# Shaping a minibinder for the ribonuclease P protein of Leeia

The target is the ribonuclease P protein component from Leeia, or possibly one domain of it: MPVSASDAGGVDHRFSRQYRLTKTDEYSSVFGFRRSFRGQYFQLLYRPVPGGLPRLGIVVSKKVAKAAHDRNYAKRVCREFFRLHRALFAGHDVVIRVQARLLPSQSDLFRQELFSLSRRLRVSS

The starting design is a minibinder of 76 residues: MAKKRNLDSDYDYTDKEIKRILKRSKKVAKKYKGVSEEDVELYVEALLQMYGNEEIVMKEFKKAIKQFMKERKKQQ

The two are predicted to dock like this:
């Protein structure tokens, strides 16, 4: 195997971090590319990174989620979707911006929209 | 009954703090051609999640806006 030849690696915290955008410059590179797909609940901003691991950042507008638990819920929705559908994000740095309040009773709508937006990364790139 | 900032990687700013940071950021952005108020809001929203100190947010915003301009030039 290429970079991870060692058999020691169970699931550790560093493995998960490789799939996350965490720094200002990483977010800025996505925003500056100025490409996005927009839905009702989410805006999916992206930047191609050919041959790279998929990486996700999440931005939750405080205008639509003032309570911390609402913002945490929105982040969990996006992270869970990303983990379940990571292949859709291959070769991209992606920021999902949550632009509407997410009510748990509507969770099927959120997942449907996220899938609709994310599959466009395969077709458009 | 605590109205405190949330834990760890999620910083909880007051509305007054957010308005001040946005105003400062928009003033900085006026120095750069083609940066909309929507661009500023997007960057500030991201930075408020990453940093719990207003002055750090402003320092990072200045760096982010310069990189934004650099990235746009590469696409022209």
């Amino acid at each position: 195997m290429p970079v991870s030849a060692s058999d020691a690696g169970g699931v550790d915290h560093r493995f998960s971090r490789q799939y996350r955008l965490t720094k200002t410059d990483e977010y800025s590179s996505v925003f500056g590319f100025r490409r996005s797909f927009r839905g009702q609940y989410f805006q999916l901003l992206y930047r191609p990174v050919p041959g790279g691991l998929p990486r996700l950042g999440i931005v939750v507008s405080k205008k639509v989620a003032k309570a911390a638990h609402d913002r945490n819920y929105a982040k969990r929705v996006c992270r869970e979707f990303f983990r379940l559908h990571r292949a859709l994000f291959a070769g991209h740095d992606v920021v999902i911006r949550v632009q509407a309040r997410l009510l748990p009773s509507q969770s099927d709508l959120f997942r449907q929209e996220l899938f609709s937006l994310s599959r466009r990364l395969r077709v458009s790139s | 009954m605590a109205k405190k900032r949330n834990l760890d990687s999620d910083y909880d700013y007051t509305d007054k703090e957010i308005k001040r940071i946005l105003k400062r950021s928009k003033k900085v952005a006026k120095k750069y051609k083609g940066v909309s108020e929507e661009d500023v809001e997007l960057y500030v929203e991201a930075l408020l999640q990453m940093y719990g100190n207003e002055e750090i947010v402003m320092k990072e915003f200045k760096k982010a806006i310069k990189q934004f301009m650099k990235e746009r030039k590469k696409q022209q």

The site on the target has a hydrophobic centre, formed by Tyr27 and Phe31 on a helix and Val59 on a strand. Around it lie positively charged residues, including Arg34, Arg47, Lys62, Lys63, Arg71 and Arg97. The binder lays helix 2 across the centre, helix 3 beside the target's helix, and an acidic N-terminal loop near the target's Lys62 and Arg71.

All structures and effects on binding here are computed, so they are plausible guesses rather than measurements. Each variant makes two edits to the best design so far.

## The acidic loop and its neighbours

The first variant combines D12E with I18V, and is predicted to be harmless but no help. The binder's Asp12 has no stable partner, while the longer Glu12 forms a salt bridge with the target's Arg71. The binder's Asp10 loses its own bridge to that arginine, which suggests a simple trade. Val18 rests against the target's Lys62 just as isoleucine does. Neither edit is kept.

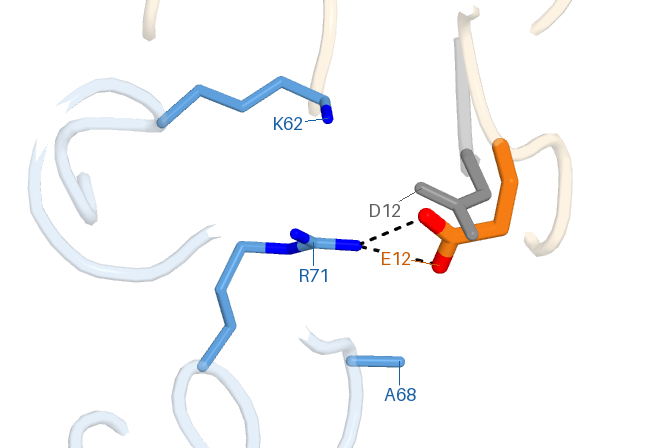
D12E near the target's Lys62 and Arg71, with the old side chain in gray, the new one in orange and target residues in blue. Only one of the repeated predictions is pictured each time, with dashes for its possible hydrogen bonds; the discussion ignores those that don't recur across predictions.

Pairing D12E with A64V also leaves the prediction about level. Glu12 now reaches the target's Lys62 and Arg71, and the binder's Asp10 again lets go of Arg71. Val64 touches the target's Ser28, where alanine offers a backbone hydrogen bond. Gains and losses appear to cancel, and the starting design stays.

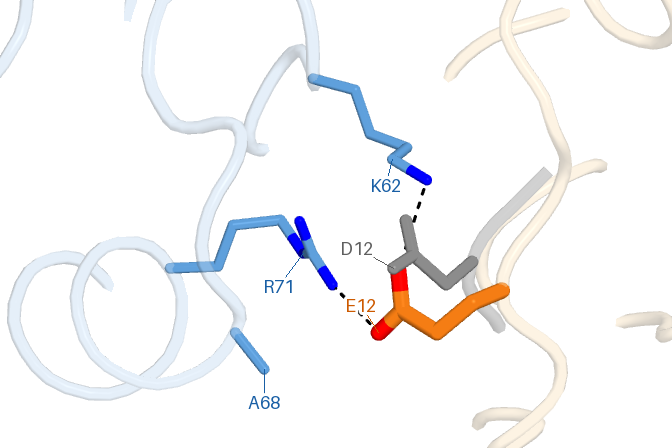
D12E beside the target's Lys62, Ala68 and Arg71.

## Along helices 2 and 3

With E45P and F68L, the predicted effect is neutral, and the edits are not adopted. Pro45 stays against the target's Ser61 but lacks the glutamate's salt bridge to Arg97. Leu68 only grazes a patch that phenylalanine covers, around the target's Gly32 and Arg34. Proline also tends to disturb helices, so this tolerance is surprising, and the contacts do not explain it.

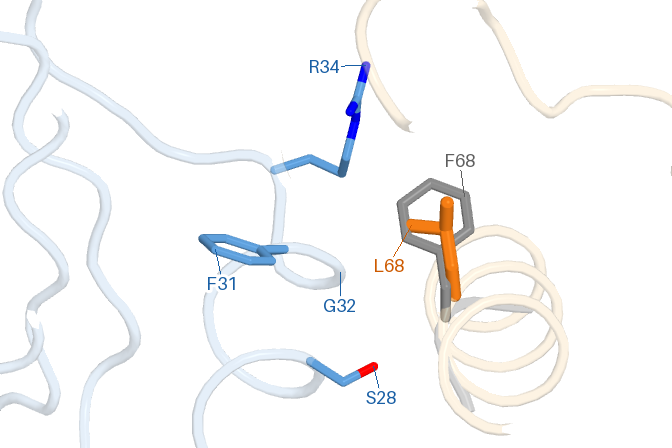
F68L facing the target's Phe31, Gly32 and Arg34.

E41Y with E71W is predicted to destabilize the complex severely. The binder's Glu41 and Glu71 pair with the target's Lys63 and Arg47, respectively. Tyr41 instead leans on the target's Arg97, and Trp71 on its Ser29 and Arg47. Aromatic packing seems a poor substitute for charge pairing on this basic rim, though either edit could be responsible.

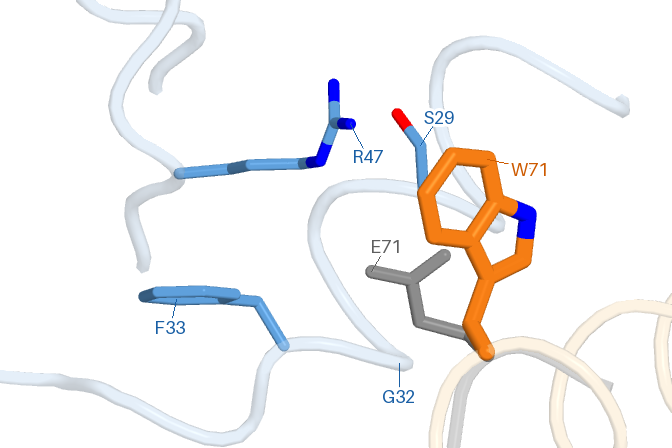
E71W next to the target's Ser29, Gly32 and Arg47.

The variant carrying Q49L and Q75I comes out far behind in the prediction. Both glutamines hydrogen bond to the target's backbone, Gln49 at Ile58 and Val60, and Gln75 at Gly32 and Phe33. Leu49 merely sits against the target's Val59, and Ile75 hardly reaches the surface. Hydrocarbon side chains cannot satisfy backbone polar groups, a likely reason for the loss.

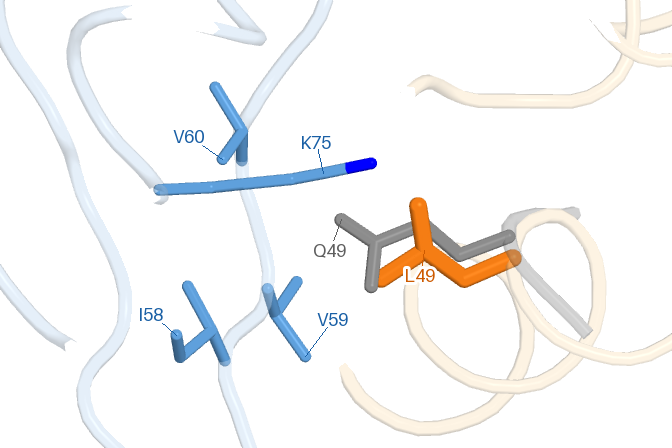
Q49L against the target's Ile58, Val59 and Val60.

Under D12S and M50Q, the modelled interface deteriorates. Binder position 12 has no lasting contact as either aspartate or serine, which points suspicion at position 50. There, methionine lies on the target's Lys23, Thr24 and Tyr27, whereas the more polar glutamine only skims the area. The binder's neighbouring Tyr51 also loses its hydrogen bond to Thr24.

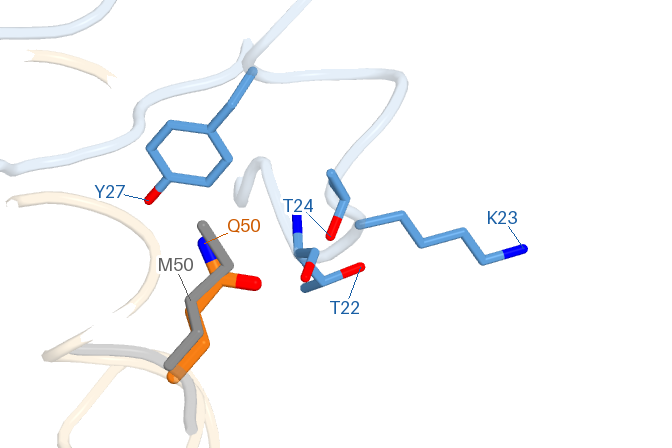
M50Q near the target's Lys23, Thr24 and Tyr27.

## Around the target's Phe31

A46M together with F68Q is predicted to stabilize the complex, and this variant becomes the best design so far. The binder's Ala46 touches the target's Tyr27 and Phe31. Methionine keeps those contacts and extends to the target's Thr24 and Val59. Gln68 makes less contact than the phenylalanine it replaces, so better filling of the hydrophobic centre is the likelier source of the gain. Both edits are carried forward.

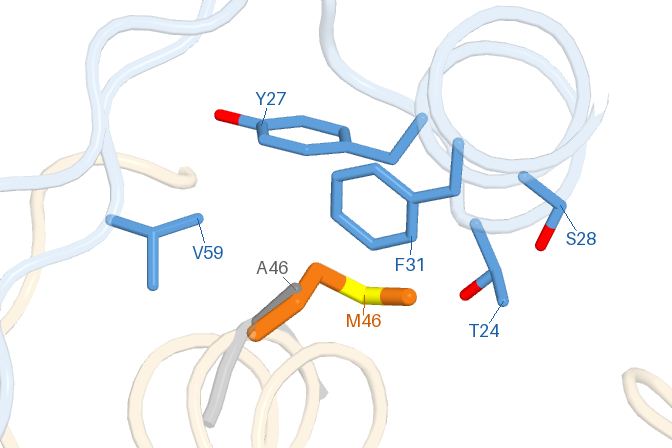
A46M among the target's Thr24, Tyr27, Phe31 and Val59.

For L42W and R72Q, the predicted effect is negative. The binder's Leu42 fits against the target's Phe31, Leu45 and Arg97. Tryptophan also reaches the target's Val30 and Val95, but the binder shifts, and its Met46 comes away from Thr24 and Phe31. Gln72 removes a positive charge near the target's Arg34 while making little contact. Extra bulk at position 42 may be costing the fit next door.

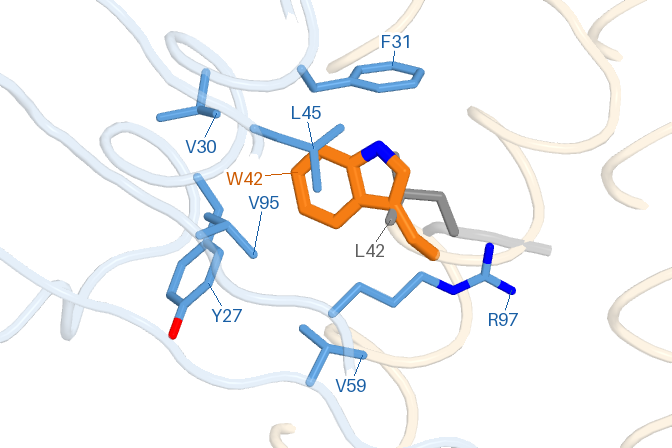
L42W with the target's Val30, Phe31, Leu45, Val95 and Arg97.

Combining D15F with Y43F is predicted to be harmful. The binder's Asp15 forms a salt bridge with the target's Lys66, while Phe15 finds no stable partner. Phe43 meets the target's Ser28 and Phe31 much as tyrosine does. The broken bridge is the visible loss, although the missing hydroxyl could matter too.

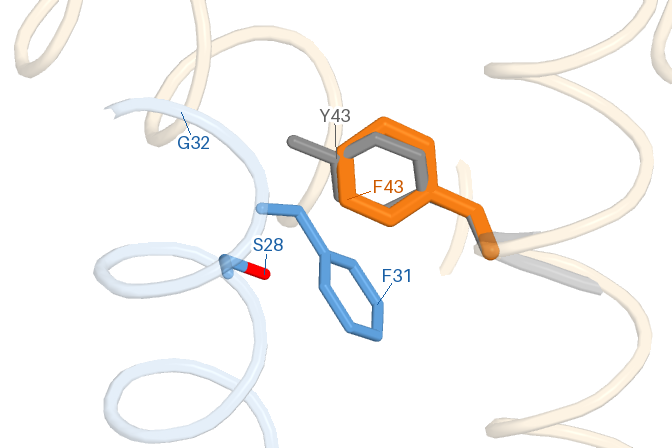
Y43F beside the target's Ser28 and Phe31.

D15E and Q68Y make no appreciable difference to the prediction and are set aside. Glu15 preserves both the negative charge and the bridge to the target's Lys66. Tyr68 settles on the target's Gly32 and Arg34 and hydrogen bonds to the latter, where glutamine makes only glancing contact. Added contacts evidently need not improve a design.

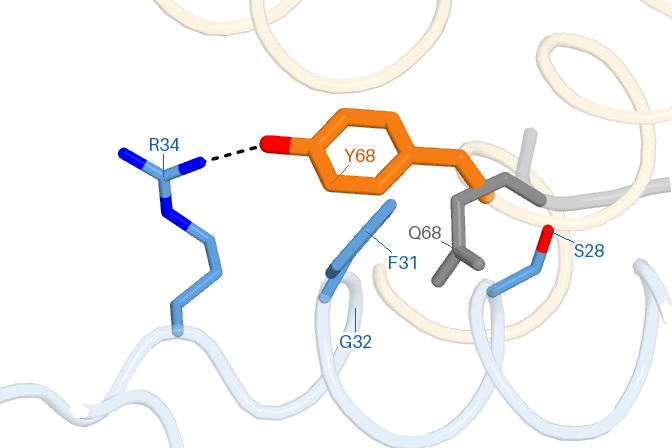
Q68Y facing the target's Gly32 and Arg34.

When M46A is joined by R72A, the modelled interface deteriorates. Back at alanine, binder position 46 retains the target's Tyr27 and Phe31 but loses Thr24 and Val59. Ala72 removes the like-charge encounter with the target's Arg34 and touches nothing steadily. The result fits the idea that methionine's reach matters, though the second edit prevents a clean test.

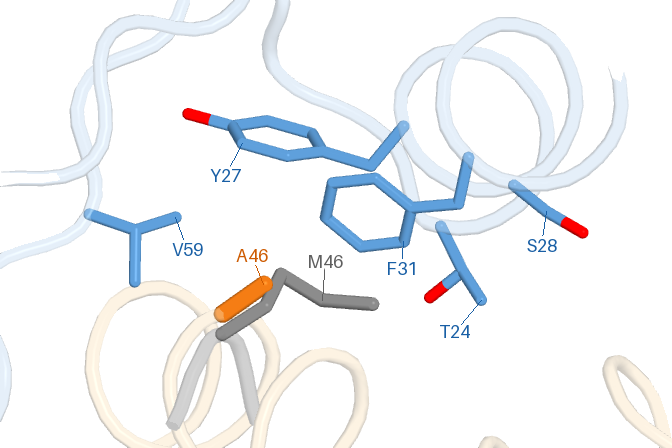
M46A among the target's Thr24, Tyr27, Phe31 and Val59.

## Acidic side chains and nearby packing

L42A with E45Q is predicted to be very harmful. Ala42 still touches the target's Arg97 but falls short of its Phe31 and Leu45. Gln45 stays on the target's Ser61 without the salt bridge to Arg97. Since the earlier proline variant loses that bridge at no evident cost, the missing leucine is the stronger suspect.

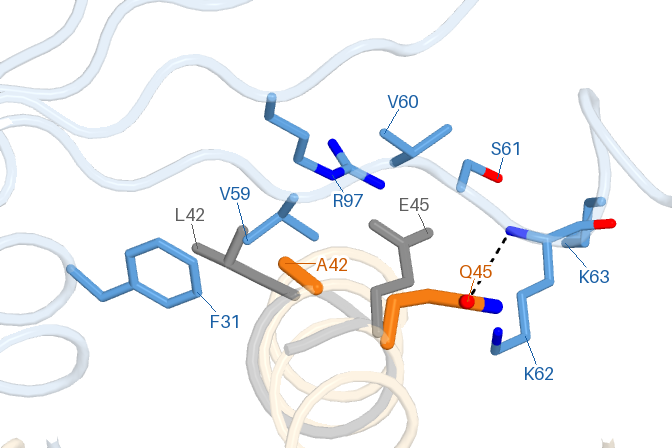
E45Q and L42A near the target's Phe31, Ser61 and Arg97.

Next, E60D and Q68Y come out behind in the prediction. Tyr68 again hydrogen bonds to the target's Arg34, and here covers Phe31 as well as Gly32. Binder position 60 only brushes the target's Thr24 with either acid. Tyrosine is tolerated alongside D15E, so the shorter Asp60 may be at fault, perhaps because aspartate suits helices less well. The contacts themselves offer no clear reason.

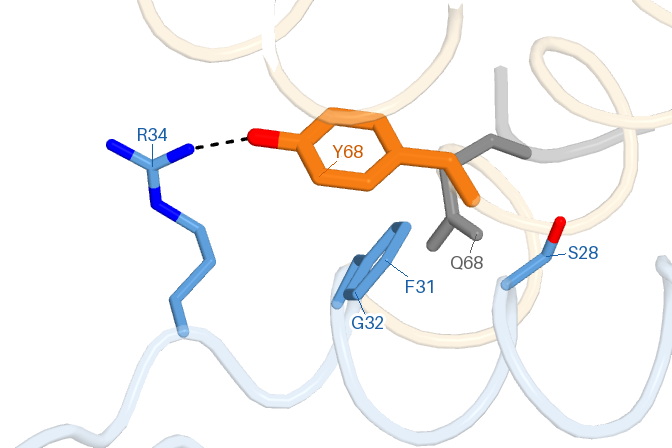
Q68Y alongside the target's Phe31, Gly32 and Arg34.

The predicted effect of E45L plus R72M is strongly negative. Leu45 trades the glutamate's bridge to the target's Arg97 for packing along its Val59, Val60 and Ser61. Met72 has no lasting contact, unlike the arginine that sits near the target's Arg34. In the binder's loop, Asp10 and Asp12 also lose bridges to the target's Lys62 and Arg71, respectively. Given the proline result, the lost Arg97 bridge alone is an incomplete explanation.

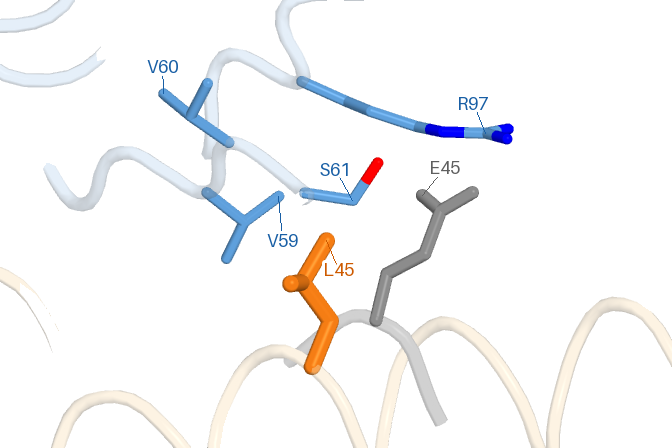
E45L by the target's Val59, Val60, Ser61 and Arg97.

D10Y and L42K are predicted to destabilize the complex greatly. Before the edits, the binder's Asp10 pairs with the target's Lys62 and Arg71, and its Leu42 lies on the target's Phe31, Leu45 and Arg97. Afterwards the binder cannot be placed reliably, so new contacts cannot be read. Plausibly, a lysine fits badly between hydrophobic residues and an arginine, and removing a loop acid adds to the trouble.

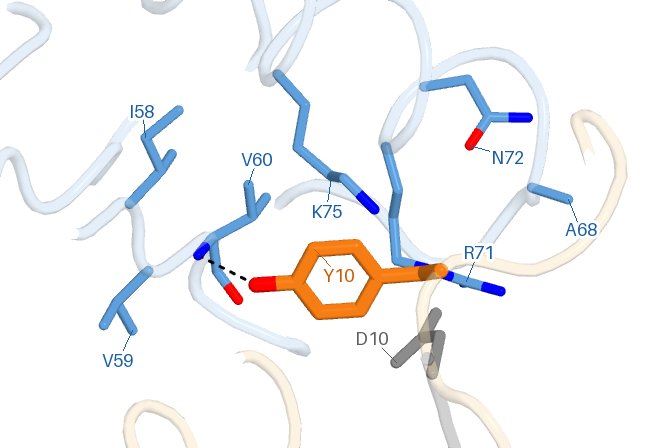
D10Y shown with the target's Val60, Arg71, Asn72 and Lys75.

## The face of helix 2 and the outskirts

Y43W with M50I falls behind the best design so far in the prediction. Trp43 keeps the target's Phe31 but loses Ser28, and Ile50 keeps the target's Tyr27 but loses Thr24. Branched isoleucine may lack methionine's reach, or tryptophan may be too bulky. This pair cannot separate the two possibilities.

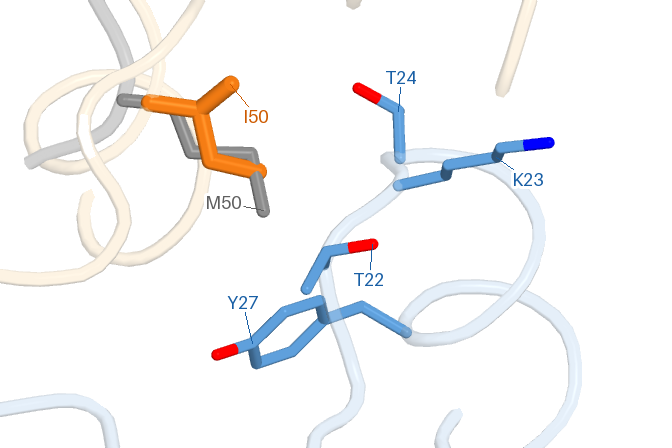
M50I near the target's Thr24 and Tyr27.

Y43F returns with R72Q, and the pair is predicted to be harmful. Phe43 retains tyrosine's contacts with the target's Ser28 and Phe31. Gln72 rests on the target's Arg34 without arginine's charge repulsion. Both changes look benign, so the contacts leave this outcome unexplained.

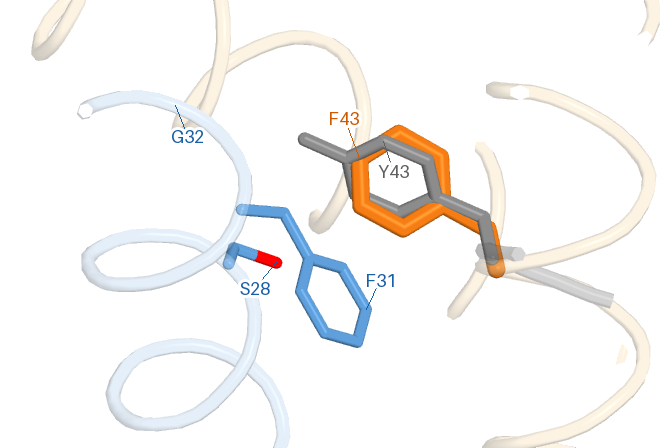
Y43F with the target's Ser28, Phe31 and Gly32.

With D39E and Y43I, the modelled interface improves, and both edits enter the best design so far. Glu39 maintains aspartate's salt bridge to the target's Arg34, while Ile43 stays on the target's Phe31 and gives up Ser28. The binder also gains hydrogen bonds from its Gly34 backbone to the target's Arg34 and from its Glu60 to the target's Thr24. A longer acid and a more compact hydrophobic residue may let the helices seat better, but neither edit can take sole credit.

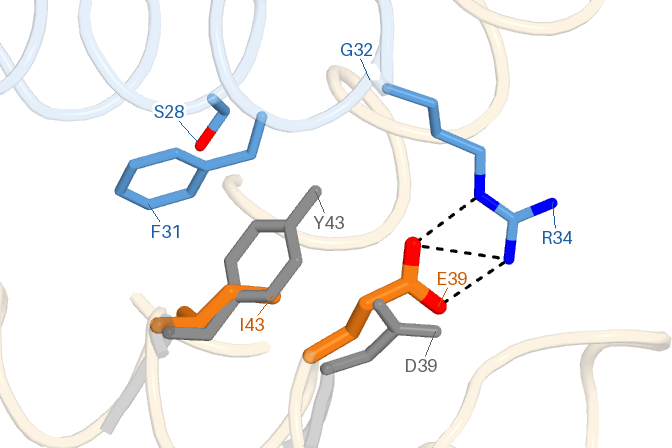
Y43I and D39E facing the target's Phe31 and Arg34.

L7P and K59E leave the predicted binding essentially unchanged and are not retained. The binder's Leu7 makes only faint contact with the target's Arg20 and Arg79, and proline makes none that lasts. Binder position 59 has no stable target partner with either charge. Both positions seem too peripheral to matter much.

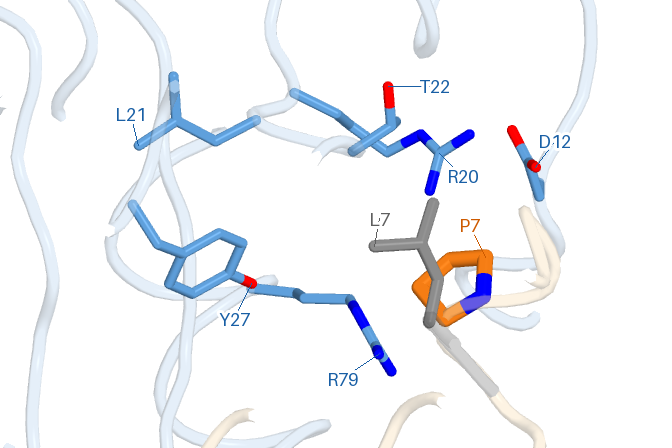
L7P in the vicinity of the target's Arg20 and Arg79.

## The whole interface

The best design overall carries D39E, Y43I, A46M and F68Q: MAKKRNLDSDYDYTDKEIKRILKRSKKVAKKYKGVSEEEVELIVEMLLQMYGNEEIVMKEFKKAIKQQMKERKKQQ

It comes out far ahead of the starting design in the prediction, and its interface is modelled with confidence.

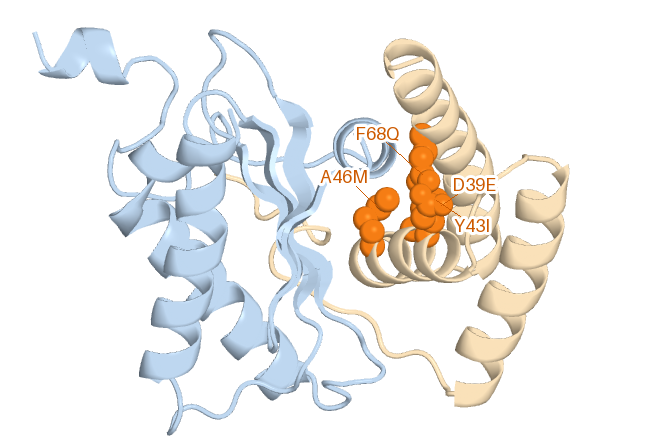
The final complex, with the target in pale blue, the binder in pale orange and side chains that differ from the start as orange spheres.

The predictions favor a binder whose helix 2 covers the target's Tyr27, Phe31 and Val59 with medium-sized hydrophobic side chains: leucine at 42, isoleucine at 43, and flexible methionines at 46 and 50. Position 42 looks especially selective, since variants that shrink it, enlarge it or charge it all fall behind.

Around that core, they favor polar groups matched to the target. The binder's Gln49 supplies an amide for the backbone of the target's Ile58 and Val60. Binder acids meet the target's basic rim: Asp10 with Lys62 and Arg71, Asp15 with Lys66, Glu39 with Arg34, Glu41 with Lys63, Glu45 with Arg97, and Glu71 with Arg47. Binder position 68 appears more forgiving.

Because the edits come in pairs, the warnings for individual positions are inferences. The predictions discourage replacing the binder's rim acids with aromatics, making its backbone-binding glutamines hydrophobic, or putting tryptophan at 42 or 43. They also give no support for removing the binder's Arg72, despite its like-charged neighbour on the target. What they reward is a closely fitted hydrophobic centre with the surrounding charge pairs and backbone hydrogen bonds largely intact.